Client: A phenylalanine on one strand of SecB, the preprotein translocase subunit from Eubacteriales, lies in the site my nanobody is meant to bind.

The target sequence is: MEQDKELYNEFIKTVELQDIVLGELEIRRAKAPLSGTLSFDLSPNFTLTERTEDRLTATAEFDLKVHEGNNEEVFTINAKFIIKYTFSKDVKVTEEIEERFLKTNVPVNSWPYGRELISSLTTRMGYPSLVIGTFKVF

The starting nanobody is: QVQLQESGGGLVQPGGSLRLSCAASGSITNINILGWYRQVPGKERELVATITRGGWVQFADSARGRFTISRGNAKNTVYLQMNNLKPEDTAVYYCWSEIYLDGWIDTWGQGTQVTVSS

The two are predicted to dock like this:
């Protein structure tokens, strides 16, 4: 517990965010009559896609499903961001460090990108802007 | 800075209905999301329903189709209409808000008990 926290802190001190890019974007528009309030479900997913001795690449997926009334689908947005980091070769990266990084730093770094993209896309699609909430750890 | 006051909880029979209200006061112009979470003793709080400034709603699967959420005319009050209530809906219901003041913060009400039993 205390050793794990100390190891994580040493790892994080060496981490540098190098890039966040949009890797994939899919928008699917279903034909449905609009009759009232739109509802949405957001399913974020954060995975490690590559780890080397000094680099870590993660994918942040934002899967948005929008429906009307009785679950009639209106549209979906699926966006995948690729996040690239570097860290010191001198730091030992354990599975516990990787898991914590994916549950904390990766979401924190990538969430604003998904949030902005959803807001701008819903506006361009002719809807009121959808501003999702901030990232929560429950 | 933002205060949330709930009302409308109580005891109801299965199949019945309740309407929860939450009034926000204070620095309300920066509210992004208003909504409801609930908590069963021994479990974590779970989302029930939220509504954004733009009028977008989100529901837990257990609430979808039975509950509706709406804002009052002044946008500082949120209502949760709960229909066809079931014993598993028994919980403390908390009004919740996400606001931006000096960073994003969560604000919670004190909670109102909803009990569904015969």
């Amino acid at each position: 517990m205390e050793q794990d926290k100390e190891l994580y802190n040493e790892f994080i001190k060496t981490v540098e965010l190098q890039d966040i890019v949009l890797g994939e974007l899919e928008i699917r528009r279903a034909k449905a009559p609009l009759s009232g309030t739109l509802s949405f479900d957001l399913s974020p997913n954060f995975t490690l896609t590559e780890r080397t001795e000094d680099r870590l690449t993660a994918t942040a997926e934002f899967d948005l499903k929008v429906h009307e009334g009785n679950n009639e689908e209106v549209f979906t947005i699926n966006a995948k961001f690729i996040i690239k980091y570097t860290f010191s070769k001198d730091v030992k990266v354990t599975e516990e460090i990787e898991e914590r990084f994916l549950k904390t730093n990766v979401p924190v770094n990538s969430w604003p990108y998904g949030r902005e993209l959803i807001s701008s896309l819903t506006t361009r699609m002719g809807y009121p802007s959808l501003v999702i909430g901030t990232f929560k750890v429950f | 800075q933002v205060q949330l006051q709930e009302s409308g909880g109580g005891l109801v029979q299965p199949g019945g209905s309740l309407r929860l209200s939450c009034a926000a006061s204070g620095s309300i112009t920066n509210i992004n999301i208003l909504g409801w979470y609930r908590q069963v003793p021994g479990k974590e709080r779970e989302l029930v329903a939220t509504i954004t400034r733009g009028g977008w709603v989100q529901f837990a699967d257990s609430a979808r189709g039975r509950f509706t959420i709406s804002r009052g005319n002044a946008k500082n009050t949120v209502y949760l209409q709960m229909n066809n209530l079931k014993p598993e809906d028994t919980a403390v219901y908390y009004c919740w808000s996400e606001i931006y003041l000096d960073g994003w913060i969560d604000t919670w009400g004190q909670g109102t008990q909803v009990t569904v039993s015969s």

How does it sit?

Consultant: All structures and outcomes here are a model's predictions, plausible but untested by experiment. Numbering is sequential along each chain, without an antibody scheme.

That phenylalanine is SecB's Phe40. The binder's Trp56, in CDR2, nestles between it and target residues including Leu38, Val66 and Leu130. The binder's Val57 pairs with the strand's backbone, while its CDR3 meets SecB's Arg115, Thr134 and Lys136. Each trial mutates the best design so far and is compared with it; mutations carry forward only where I say so.

Client: What does threonine in place of Ile33, in CDR1, do?

Consultant: It is predicted to weaken binding. Isoleucine only grazes SecB's Ile132 and Gly133, yet the variant has no reliable placement. Such light contact does not explain the loss.

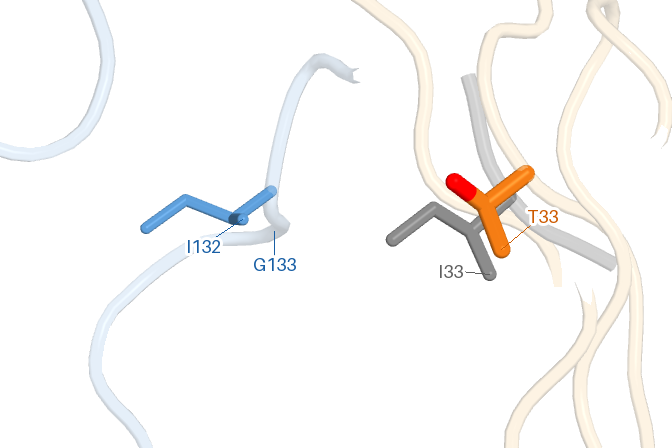
Threonine in place of Ile33 near Ile132 and Gly133, with the old side chain gray, the new one orange and target residues blue. Throughout, dashed lines are the polar contacts of just the one model drawn; the text follows the consensus of the predictions, so the two can differ.

Client: How about valine in place of Ile33, isoleucine in place of Trp56 and serine in place of Trp104, in CDR3?

Consultant: Expect that to hurt badly. The model cannot settle on a complex. Trp56 fills a hydrophobic pocket and Trp104 rests against SecB's Arg115 and Thr134, so losing both rings may matter, but no mutation can be singled out.

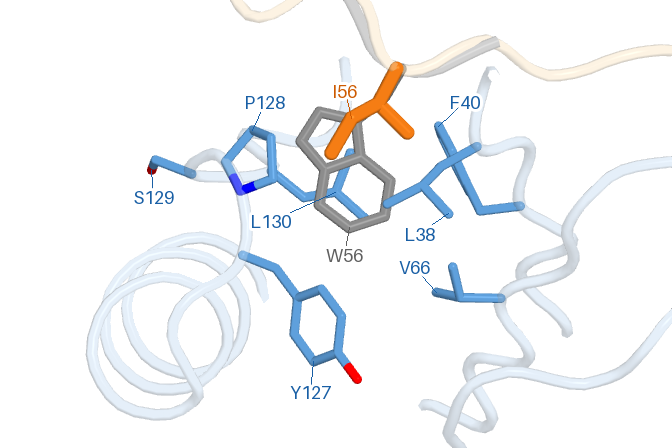
Isoleucine in place of Trp56, with target residues including Leu38, Phe40 and Leu130.

Client: And isoleucine in place of Gln58, in CDR2?

Consultant: Binding is predicted to weaken sharply. Glutamine lies against SecB's Phe40. A greasier neighbor might seem to suit that ring, but the variant cannot be placed with confidence.

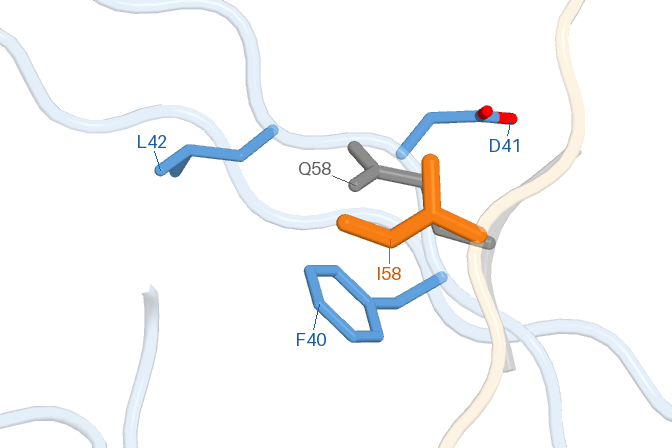
Isoleucine in place of Gln58, beside the target's Phe40, Asp41 and Leu42.

Client: What about valine in place of Gln58?

Consultant: That is also expected to hurt greatly, leaving no dependable structure. Both replacements branch close to the backbone and may be unable to lie along SecB's Phe40 as glutamine does.

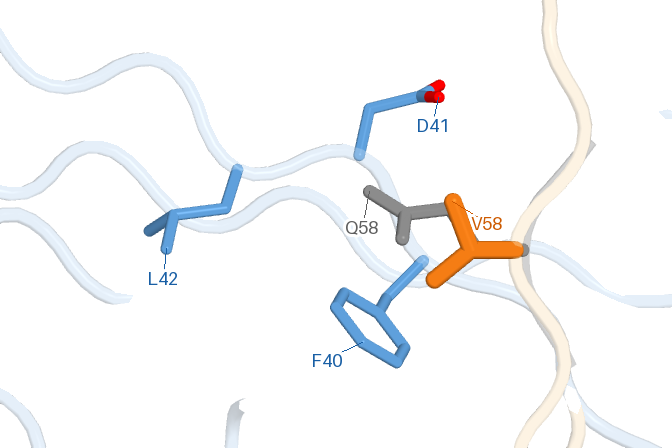
Valine in place of Gln58, beside the target's Phe40, Asp41 and Leu42.

Client: Suppose we put tryptophan in place of Gly54, alanine in place of Val57 and leucine in place of Glu98?

Consultant: The prediction is much weaker binding, with the docking uncertain. Leucine cannot reproduce Glu98's side-chain bonds to SecB's Thr134 and Lys136. Alanine offers less surface to the target strand, and tryptophan adds bulk near its Pro128. Any could contribute.

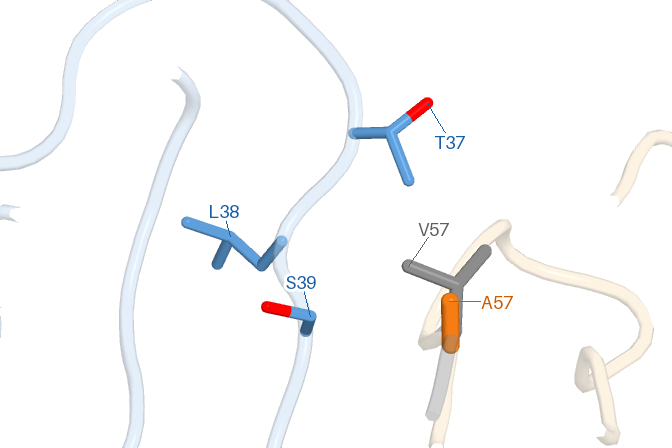
Alanine in place of Val57, by the target's Thr37, Leu38 and Ser39.

Client: What happens with lysine in place of Val57?

Consultant: Predicted binding hardly changes. Lysine keeps the backbone hydrogen bonds to SecB's Leu38 and Phe40, and its hydrocarbon stem probably stands in for valine against Thr37 and Ser39.

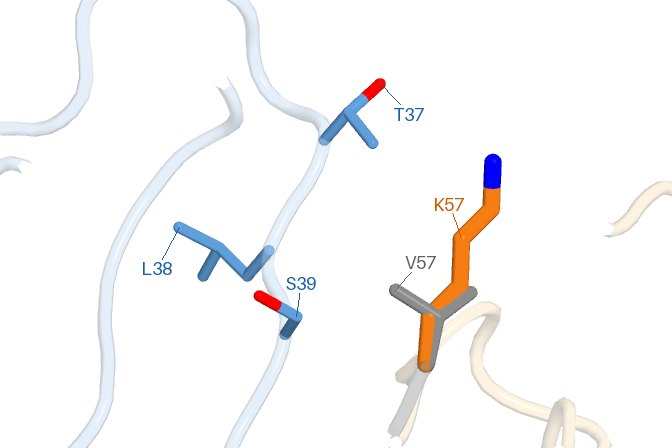
Lysine in place of Val57, by the target's Thr37, Leu38 and Ser39.

Client: And asparagine in place of Gln58?

Consultant: It is expected to hurt, though less than isoleucine or valine, and the placement is again unreliable. Asparagine keeps the amide but is shorter, suggesting that reach toward SecB's Phe40 matters.

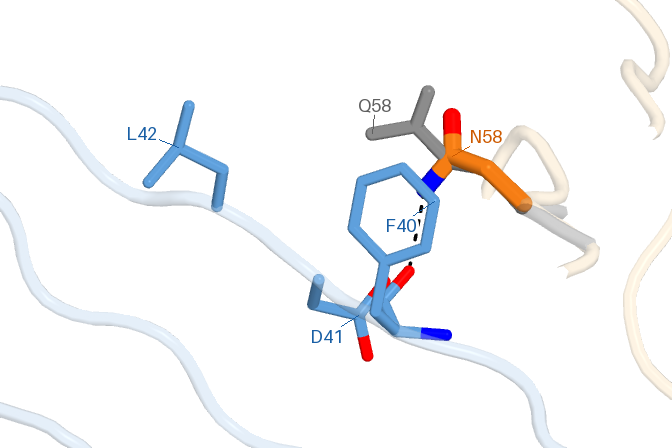
Asparagine in place of Gln58, beside the target's Phe40, Asp41 and Leu42.

Client: How does glutamine in place of Gly54, in CDR2, fare?

Consultant: It is expected to make little difference. Glycine brushes SecB's Pro128, and glutamine skims both that and Ser129. There seems to be room for a side chain.

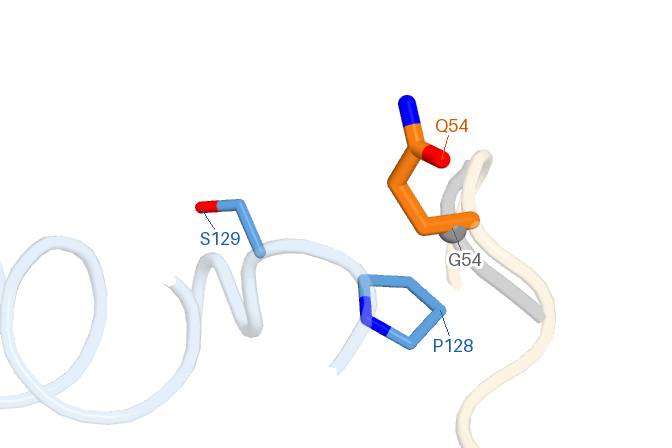
Glutamine in place of Gly54, near the target's Pro128 and Ser129.

Client: What about leucine in place of Val57?

Consultant: This is predicted to strengthen binding, and it carries forward. The backbone pairing holds and the side chain meets the same target residues, Thr37 and Ser39. Leucine may cover them better, though the contacts show no clear cause.

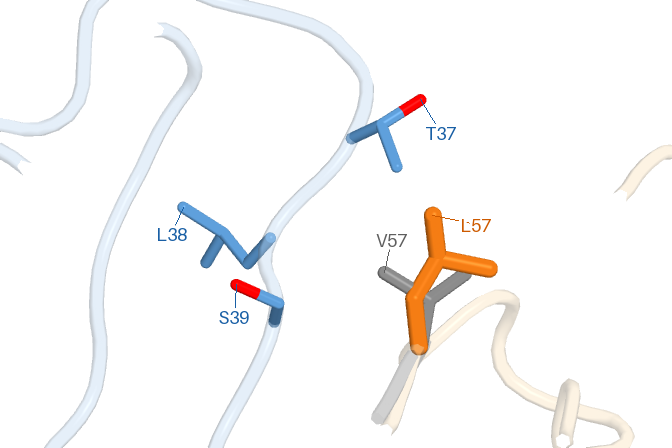
Leucine in place of Val57, by the target's Thr37, Leu38 and Ser39.

Client: Take aspartate in place of Asn32, leucine in place of Ile33 and arginine in place of Leu57.

Consultant: Together they are expected to hurt. Arginine preserves the strand contacts, but aspartate loses Asn32's hold on SecB's Val131, and residue 33 now grazes only the target's Gly133. A looser CDR1 is one possible cause.

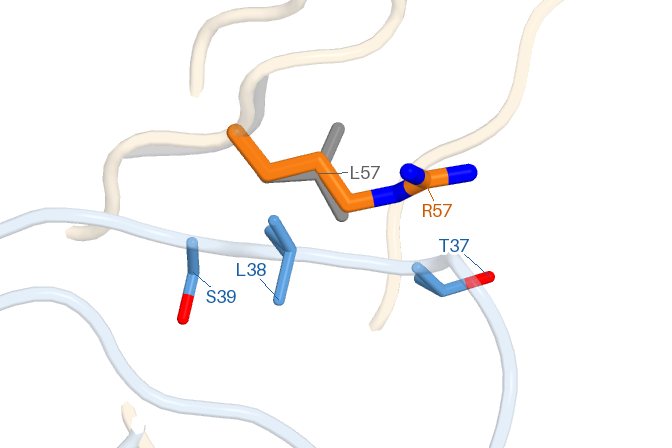
Arginine in place of Leu57, by the target's Thr37, Leu38 and Ser39.

Client: And threonine in place of Gly55, tyrosine in place of Trp56 and asparagine in place of Asp106?

Consultant: The set is predicted to weaken binding greatly. No trustworthy complex emerges. Asparagine lacks the charge for Asp106's salt bridge to SecB's Lys136, and threonine might crowd the target's Thr37 and Leu38, but the effects are entangled.

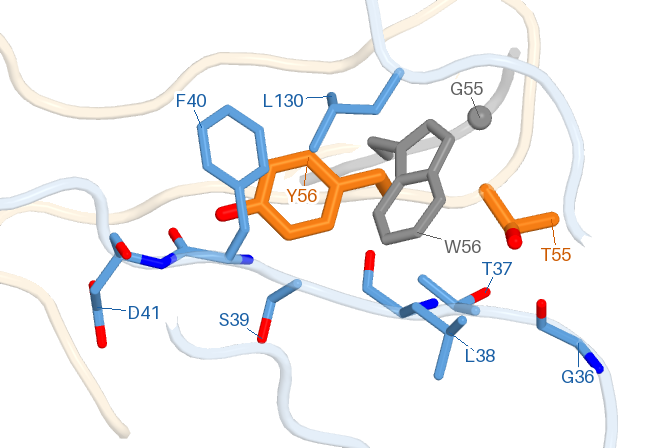
Tyrosine in place of Trp56 and threonine in place of Gly55, laid onto the earlier design's pose by the target's Thr37, Leu38 and Phe40.

Client: What does tyrosine in place of Trp56 do alone?

Consultant: It is expected to help, and joins Leu57 in the best design so far. Tyrosine keeps SecB's Leu38, Phe40, Val66 and Leu130, plus the hydrogen bond to Pro128's backbone. It gives up the target's Phe75, Thr122 and Tyr127 but rests against Pro128, so the smaller ring may fit more comfortably. The previous loss therefore seems to involve the accompanying mutations.

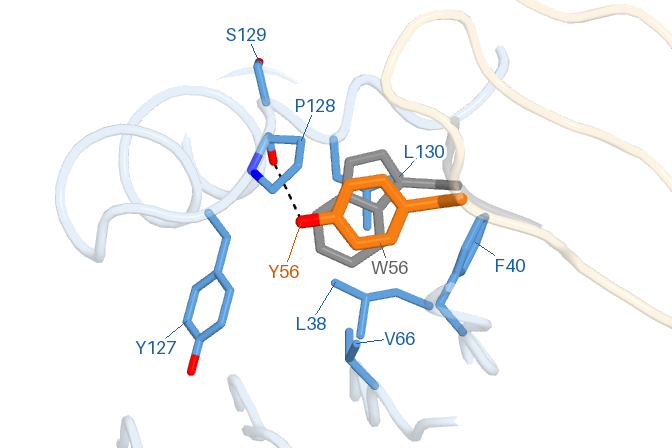
Tyrosine in place of Trp56, with target residues including Leu38, Phe40, Val66 and Pro128.

Client: How about leucine in place of Ile33, alanine in place of Gly54 and leucine in place of Gly55?

Consultant: Weaker binding is predicted. Their own light contacts persist, but elsewhere the binder's Arg45, Trp96 and Glu98 lose hold of SecB's Phe138, Lys136 and Arg115, respectively. The nanobody may shift slightly.

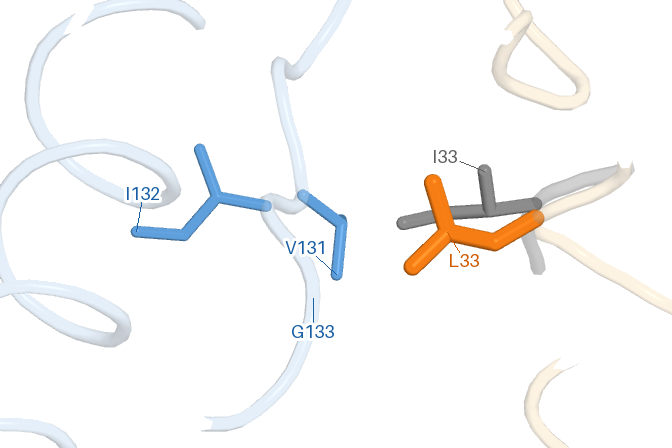
Leucine in place of Ile33, near the target's Val131, Ile132 and Gly133.

Client: And tyrosine in place of Trp104?

Consultant: Binding is expected to stay about level. Tyrosine still leans on SecB's Arg115, as aromatic rings often do with arginine, and losing Thr134 appears to cost little.

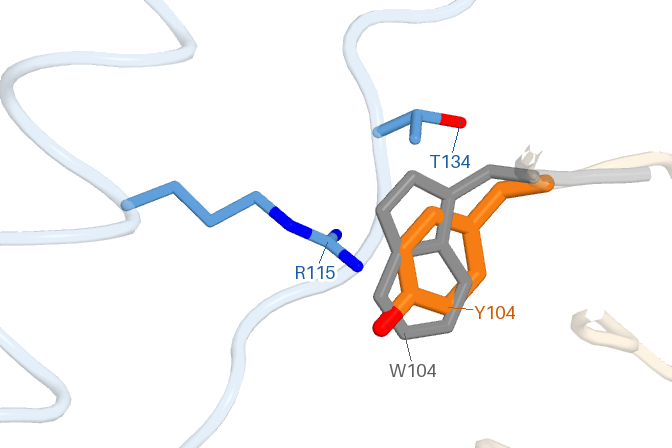
Tyrosine in place of Trp104, by the target's Arg115 and Thr134.

Client: What about isoleucine in place of Tyr56?

Consultant: A large loss of binding is predicted, with no convincing placement. Isoleucine has neither a flat ring nor a side-chain donor for SecB's Pro128 backbone, so hydrophobicity alone seems insufficient.

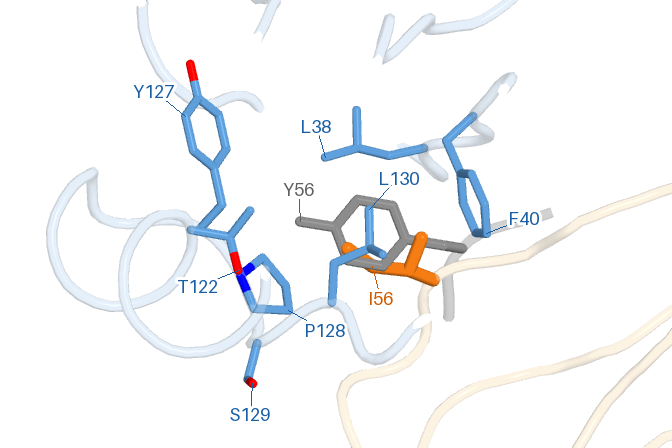
Isoleucine in place of Tyr56, with target residues including Leu38, Phe40 and Pro128.

Client: Consider tryptophan in place of Tyr56, glutamate in place of Trp104 and glutamate in place of Asp106.

Consultant: The combination is expected to hurt. Tryptophan regains its old pocket contacts and Glu106 keeps the bridge to SecB's Lys136, but Glu104 finds no lasting partner. The binder's Glu98 loses its own bridge to Lys136, and framework contacts with the target's Phe138 go. Undoing the tyrosine probably contributes.

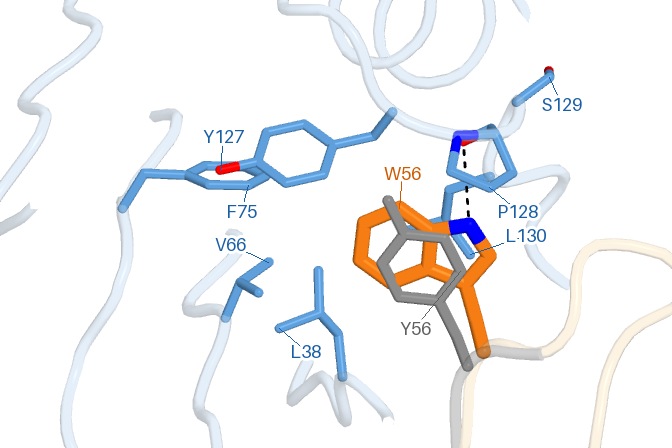
Tryptophan in place of Tyr56, with target residues including Leu38, Val66, Phe75 and Tyr127.

Client: What does glycine in place of Leu57 do?

Consultant: It is predicted to weaken binding severely. The backbone bonds survive, but packing against SecB's Thr37 and Ser39 vanishes, along with some distant contacts to Lys136 and Phe138. A side chain probably steadies this strand pairing.

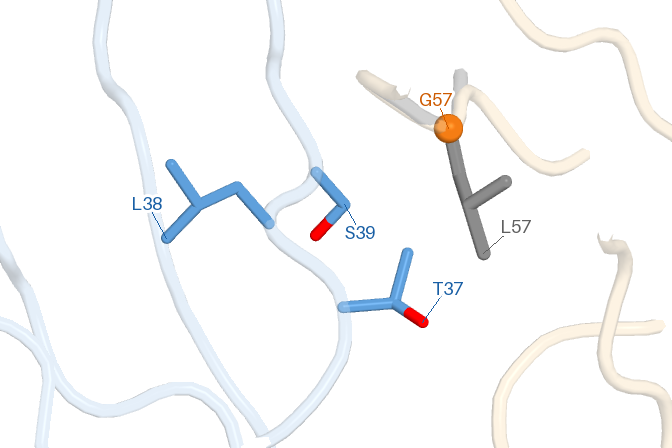
Glycine in place of Leu57, by the target's Thr37, Leu38 and Ser39.

Client: And glutamate in place of Gly54, tyrosine in place of Trp96 and glutamate in place of Asp106?

Consultant: These are expected to help, and all carry forward. Glu54 settles against SecB's Pro128 and Ser129, which glycine only brushes. In CDR3, Tyr96 keeps the contact with the target's Lys136 and adds a hydrogen bond, while Glu106 trades the Lys136 salt bridge for a hydrogen bond to Thr134. The credit cannot be divided.

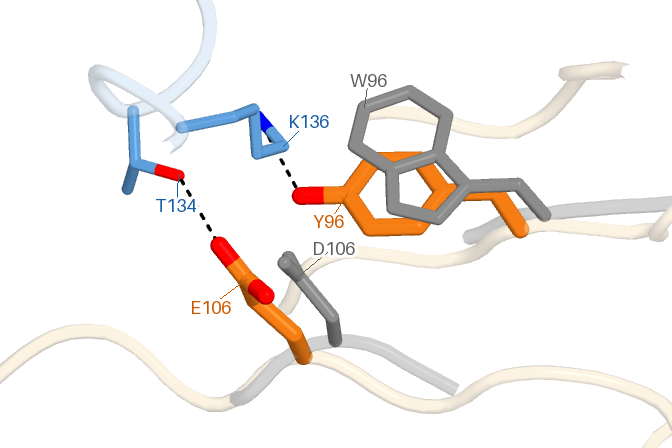
Glutamate in place of Asp106 and tyrosine in place of Trp96, by the target's Thr134 and Lys136.

Client: Which design is best overall?

Consultant: That one, with Glu54, Tyr56, Leu57, Tyr96 and Glu106. It is predicted to bind far more strongly than the start, with a confidently modelled interface.

Its sequence is: QVQLQESGGGLVQPGGSLRLSCAASGSITNINILGWYRQVPGKERELVATITREGYLQFADSARGRFTISRGNAKNTVYLQMNNLKPEDTAVYYCYSEIYLDGWIETWGQGTQVTVSS

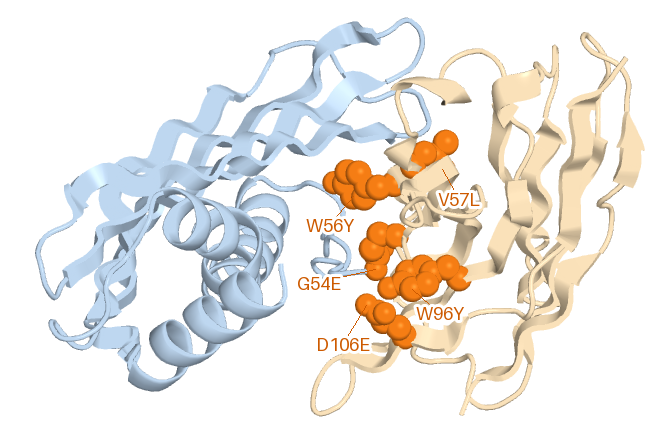
The final complex, with the target pale blue, the binder pale orange and side chains that differ from the start as orange spheres.

Client: So what does SecB want from a binder?

Consultant: Around its Phe40, the predictions favor an aromatic hydrogen-bond donor at binder position 56, tyrosine over tryptophan. At 57 they favor backbone pairing backed by a side chain, leucine best among those tried, and at 58 glutamine.

Around its Thr134 and Lys136, they favor polar partners: the binder's Glu98, with Tyr96 and Glu106, which are supported only as a set with Glu54. Either tryptophan or tyrosine serves at 104.

They argue against isoleucine at 56, glycine at 57, shorter or branched replacements for Gln58, and threonine in place of Ile33, however light that residue's contact looks.